Q: The target is a type II toxin-antitoxin system RelE/ParE family toxin.

Target sequence: MYSLVLSKSSQKFLKKISDKGLMDKIRTELARIKEDYTIGSRKTGDLKGFWSLDVYYNKTNYEICYELIEDKGKFILVVLIGTRENFYKEVKRYIKTKH

Starting minibinder: MNEEEIKEAIEVAKEAKKKYKEGGHPDRDFIKLLARHPSLFKELSEEMGKESFRFFKNGIEEFSEETFEKAIEIFEKLLKKVEQ

Here is the predicted structure of the unmutated complex.
Amino acid sequence: MYSLVLSKSSQKFLKKISDKGLMDKIRTELARIKEDYTIGSRKTGDLKGFWSLDVYYNKTNYEICYELIEDKGKFILVVLIGTRENFYKEVKRYIKTKH
Amino acid sequence: MNEEEIKEAIEVAKEAKKKYKEGGHPDRDFIKLLARHPSLFKELSEEMGKESFRFFKNGIEEFSEETFEKAIEIFEKLLKKVEQ
């Protein structure tokens, strides 16, 4: 059983949402990821180690990026939620900040 | 958990709090600690579940500065119990 954690960046994105329908859609998809992380797509190349799920709402594509952190306990860390247009750059920035 | 592991956990929580206050990204290192030590997550989750994580339901966690403050408090109490 995975526990799902929202990163500070993901929380900031959610706090900026004023559209209740979008918020409800994202909440639903986060719950789905928690129950079955394989509903997303495993990333490759520069983003190896991450997963993403596309969320289409009101003609905009959003993306939820997450990673698995597993030891004795099992966690899903949602590292970024955003629009698809800037997603790749922001995930790469997250990766570089870790170094 | 032995005394050394608890001391390490306290230092990780203090660093996470510091990074959080500085606008950094403390989440991954703190989650690695909790994954390594499920008993710490259990205690923290029980304490925080009583009071604060209400943005989402069904076990979706949002860490805040209060989270790291409580973690330090809880882990320090645990250390005292082990030290007698």

A: The structures and binding effects that follow are computed rather than measured, and could be mistaken.

Q: In the binder, P38 rests against target K72, while loop residue N58 only grazes target K34. How does predicted affinity change with P38D/N58Y?

A: Predicted affinity falls, so the start remains the running best. Y58 reaches target R27 and A31, but D38 finds no stable partner. Among other shifts, binder D27 loses target S7 and K8. These losses may outweigh the new packing.

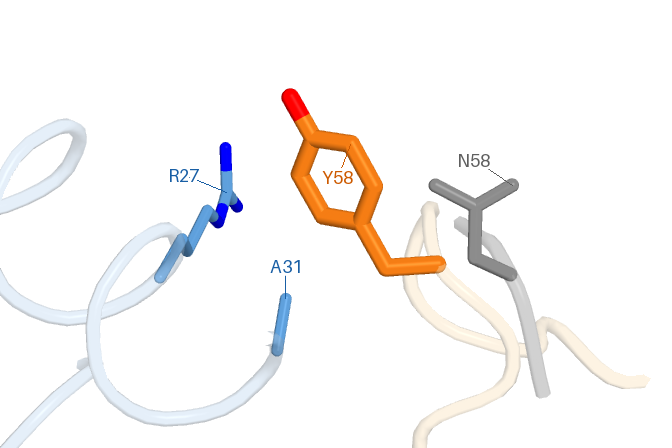
N58Y beside target R27 and A31, with the old side chain gray, the new one orange and target residues blue. These views use one predicted model apiece and draw its polar contacts as dashes; some don't hold up in repeat predictions, and the text doesn't count them.

Q: On the binder's second helix, D27 touches target S7 and hydrogen-bonds to the K8 backbone. Binder A35 lies against target F75 and makes backbone hydrogen bonds with K72 and G73. Does D27L/A35H do anything to binding?

A: Yes, it greatly weakens predicted binding, and no reliable pose emerges. Leucine's side chain cannot hydrogen-bond, and histidine may crowd the target's loop, so either could be responsible.

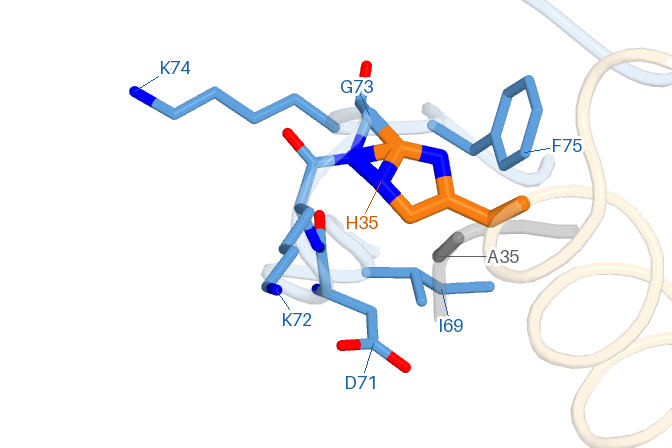
A35H with target I69 and D71 through F75.

Q: A35Y/I60M changes the same alanine along with binder I60, a loop residue nestled against target L4, L6 and L30. Is it positive, negative or null for affinity?

A: Strongly negative, by prediction. The binder cannot be placed with confidence. Tyrosine may be too bulky where the backbones meet, and flexible methionine may fit the leucine patch less well.

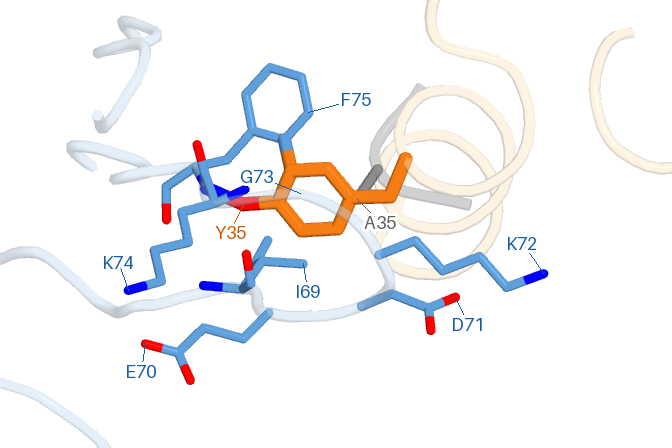
A35Y with target I69 through F75.

Q: Binder G59 just brushes target L4 and K34, next to I60 on its leucine patch. Would G59E/I60H bind less well than the running best?

A: Yes, far less well in the prediction, with no dependable pose. Histidine is probably too polar for those leucines, and replacing glycine may restrict the loop's shape.

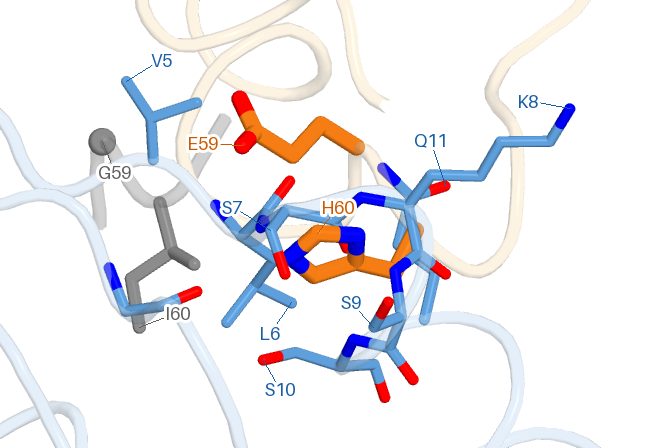
G59E/I60H laid onto the earlier design's pose, with target V5 through Q11 and V78.

Q: P38H/G59M replaces the binder proline on target K72 and that lightly engaged glycine. What happens to predicted affinity?

A: It falls sharply. H38 meets target G73 instead, M59 reaches target A31, and binder I31 loses target L77. These modest changes hardly explain the drop; proline and glycine may matter for backbone shape.

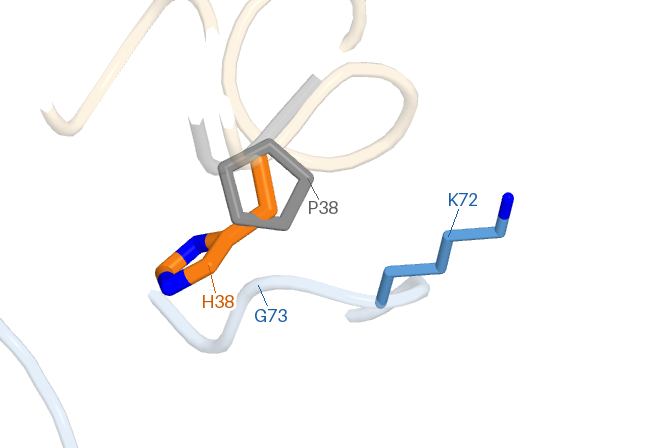
P38H beside target K72 and G73.

Q: Binder loop residue F56 contacts target L6, L14, R27 and L30. Binder E61 touches target V5 and pairs its backbone with L4 and L6. Does F56W/E61A affect binding at all?

A: Not really, it is predicted to be neutral, and the start stays. W56 keeps those partners except L30, and A61 keeps all of its own. Position 61 seems to work through backbone hydrogen bonds to the target's strand, which alanine also supplies.

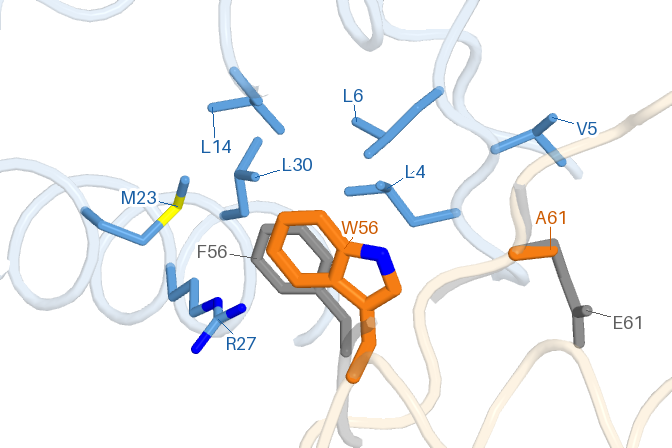
F56W/E61A with target L4, V5, L6, L14, M23, R27 and L30.

Q: Binder E62 lies against target L6 and Q11, and binder A35 against target F75. How would you rate A35L/E62D for affinity?

A: Very negative, most likely, and the prediction offers no trustworthy pose. Crowding at 35 is again plausible, though the shorter acid at 62 could contribute.

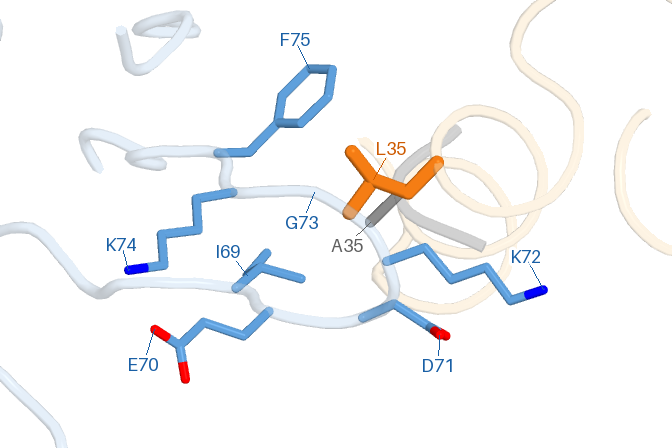
A35L with target I69 through F75.

Q: Binder loop residue H25 skims target S9 and T97, while binder D27 holds target S7 and the K8 backbone. Would H25F/D27E bind less well than the running best?

A: No, it is predicted to bind better, and it becomes the running best. F25 settles against target Y94, T97 and H99. E27 keeps aspartate's contacts and adds target L77, while binder K32 gains target I69. Glutamate's extra carbon may add packing while preserving the hydrogen bond, but this mutant cannot separate the two mutations.

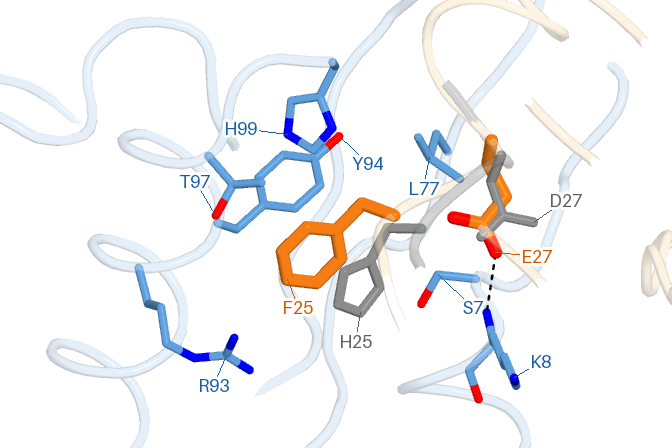
H25F/D27E with target S7, K8, L77, R93, Y94, T97 and H99.

Q: Binder I31, on the second helix, sits among target V5, I69, F75 and L77, and binder F56 now leans on target R27. Describe the change in predicted affinity from I31K/F56W.

A: It drops steeply, leaving no credible pose. Since W56 is tolerated alongside E61A, the likelier cause is lysine's charge entering a hydrophobic patch.

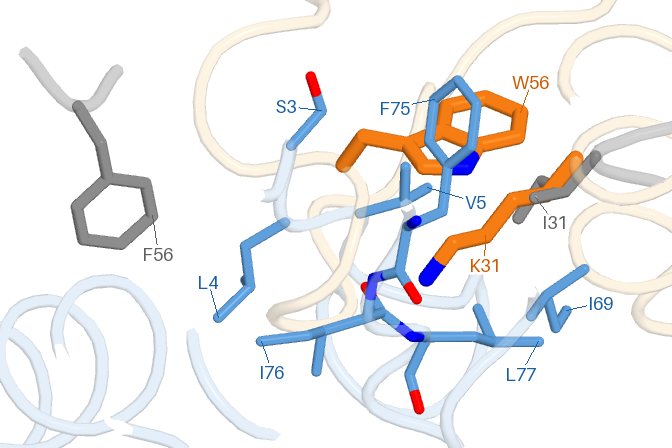
I31K/F56W laid onto the earlier design's pose, with target S3, L4, V5, I69, F75, I76 and L77.

Q: Binder D29 now only grazes target H99, and binder E62 still touches target L6 and Q11. Does D29G/E62S do anything to binding?

A: Yes, it strengthens predicted binding, and both mutations join the running best. G29 stays marginal and S62 keeps only Q11, while binder F55 gains target Q11 and binder F56 gains target M23. The smaller serine may let these loop aromatics settle more closely, though shedding negative charge could also matter.

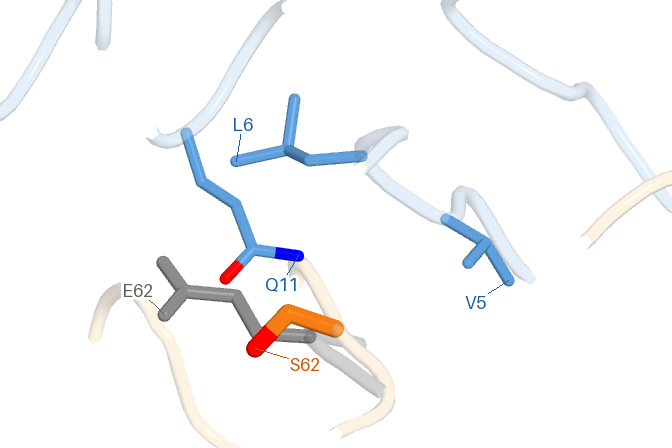
E62S with target V5, L6 and Q11.

Q: Binder A35 hugs target K72, G73 and F75, and binder F56 now covers target L14, M23 and R27. Is A35G/F56V positive, negative or null?

A: Negative, according to the prediction. G35 loses the backbone hydrogen bonds, and nearby binder R36 and P38 let go of target D71 and K72. V56 touches target R27 and L30 but misses L14 and M23. Glycine may loosen the helix, and valine probably lacks the ring's reach.

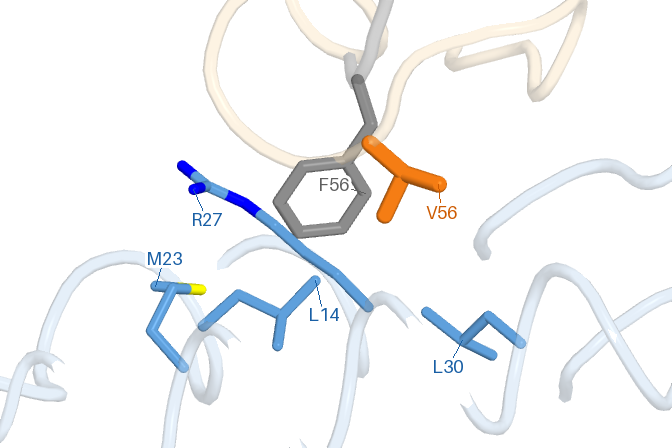
F56V with target L14, M23, R27 and L30.

Q: Binder R28 forms a salt bridge with target E67 and touches H99, while binder I31 fills its hydrophobic patch. Would R28L/I31W bind less well than the running best?

A: Yes, it is expected to bind far less well. L28 meets target I69 and K98 but cannot form the salt bridge. W31 retains only target V5 and F75. Lost charge pairing and an oversized ring could both contribute.

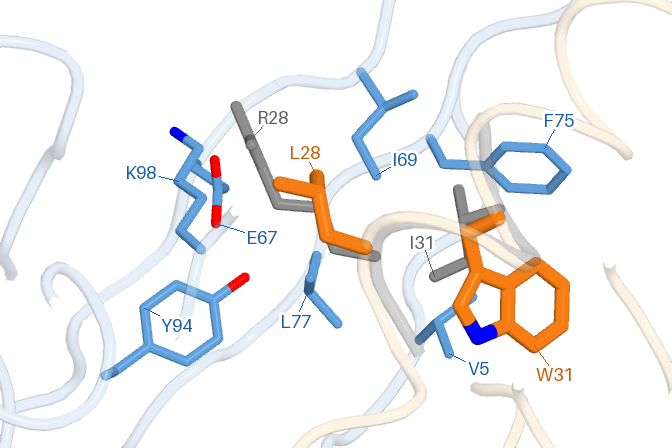
R28L/I31W with target V5, E67, I69, F75, L77, Y94 and K98.

Q: A35N/I60L alters the binder alanine at the target's loop and the isoleucine on target L4, L6 and L30. How does predicted affinity respond?

A: It falls a long way. N35 hydrogen-bonds to the backbone of target I69 and G73, but the original backbone pairing is gone. L60 keeps only target L4. The new bonds apparently cannot offset the losses, and shape may matter at 60 as well as hydrophobicity.

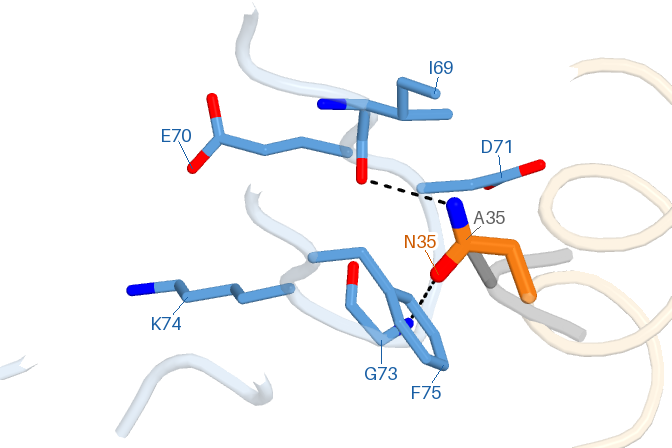
A35N with target I69, E70, D71, G73, K74 and F75.

Q: Binder F25 now lies against target R93, Y94, T97 and H99, and binder loop residue F63 against target V5. Does F25M/F63R change binding?

A: Yes, modelled binding is much weaker, and the pose shifts. M25 keeps target Y94 and H99, R63 has no lasting contact, and binder I31 loses target L77. Replacing the ring beside V5 with a charge may remove a hydrophobic anchor, though methionine could share the blame.

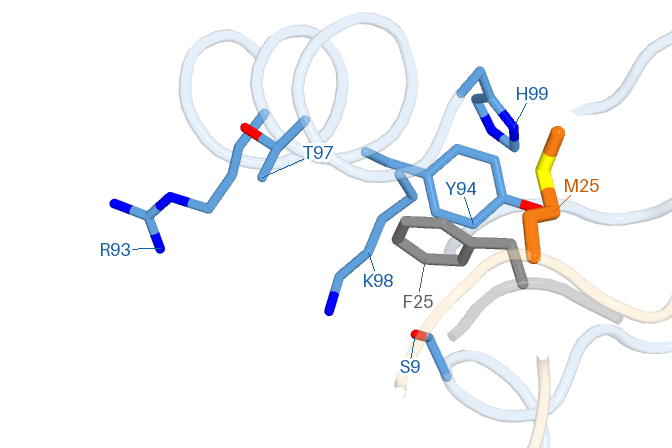
F25M with target S9, R93, Y94, T97, K98 and H99.

Q: On the binder's second helix, L34 touches target F75 and R36 touches target D71. How does L34I/R36K rate for affinity?

A: Null, most likely: predicted affinity is about level, so the running best stands. Each replacement keeps its partner, presumably because one stays hydrophobic and the other positive.

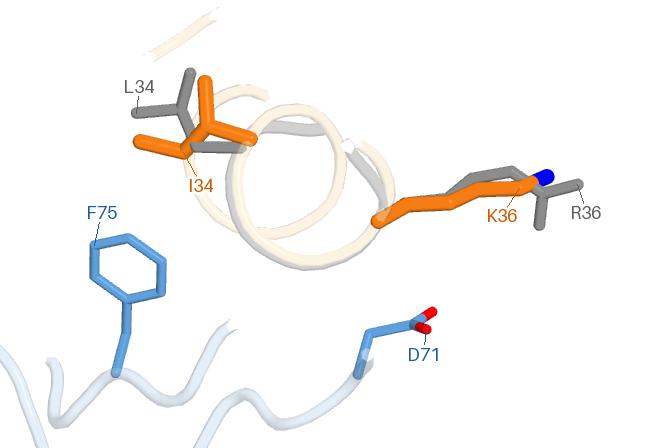
L34I/R36K beside target D71 and F75.

Q: F25H/G29D restores two starting binder residues, replacing the ring on target R93, Y94, T97 and H99 and the glycine skimming H99. Would it bind less well than the running best?

A: No, it is predicted to bind about as well, and the running best is unchanged. H25 keeps those partners except R93, D29 stays peripheral, and binder K19 gains contact with target H99. This suggests that D27E and E62S account for most of the earlier gains, although neither appears alone.

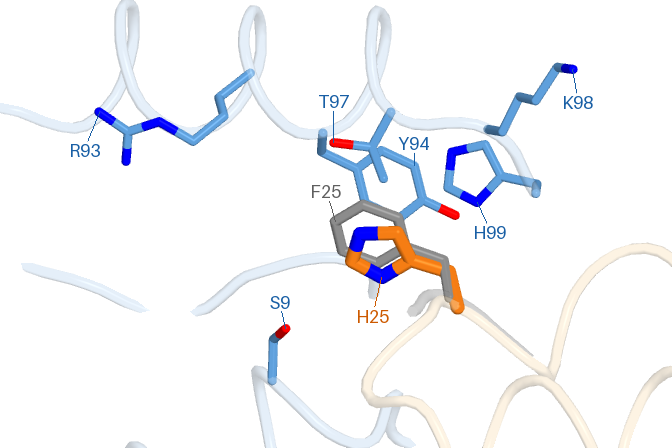
F25H with target S9, R93, Y94, T97, K98 and H99.

Q: Binder E27 touches target S7 and L77 and hydrogen-bonds to the K8 backbone, while binder F56 covers target L14, M23 and R27. What does E27Q/F56L do to predicted affinity?

A: It falls sharply. Q27 keeps only S7, L56 merely brushes target L6, and binder F55 loses target L6 and Q11. An acid probably suits the start of the target's helix at K8 better than an amide, and leucine may be too small to brace the binder's loop.

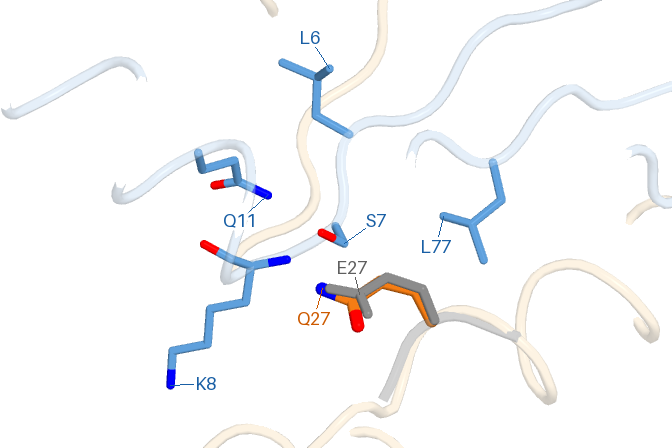
E27Q with target L6, S7, K8, Q11 and L77.

Q: Which design is best overall?

A: The one carrying H25F/D27E/D29G/E62S. It is predicted to bind far better than the start, with a confidently modelled interface.

Final sequence: MNEEEIKEAIEVAKEAKKKYKEGGFPERGFIKLLARHPSLFKELSEEMGKESFRFFKNGIESFSEETFEKAIEIFEKLLKKVEQ

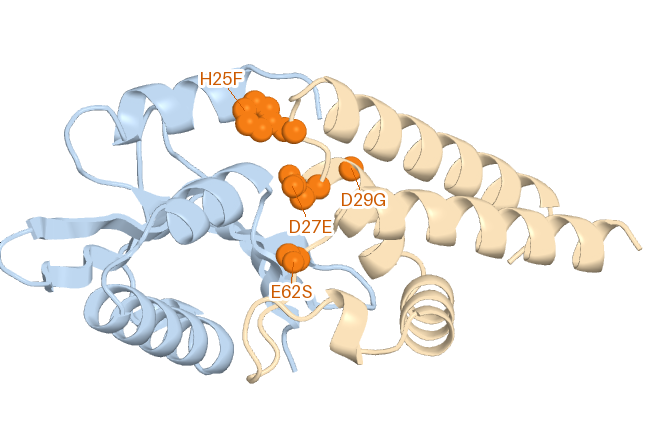
The final complex, with the target pale blue, the binder pale orange and the side chains of H25F/D27E/D29G/E62S as orange spheres.

Q: What does this target want from a binder?

A: The predictions favor closely fitted hydrophobic groups: binder I31 on target V5, I69, F75 and L77, binder I60 on target L4, L6 and L30, and binder F63 on target V5. They also favor an aromatic at binder 56, beside F55, against the target's helices.

Around these, they favor glutamate at binder 27 for the target's K8 backbone, arginine at 28 for target E67, and a small serine at 62. Backbone hydrogen bonds secure binder 35, where alanine seems to fit best, and 61, which accepts glutamate or alanine. Binder 25 takes phenylalanine or histidine, and 34 and 36 tolerate conservative swaps.

Because the mutations come in pairs, these preferences are inferences. On that basis, avoid enlarging or removing the side chain at 35, putting charge or bulk at 31, replacing I60, dropping the rings at 56 or 63, or disturbing P38 and G59.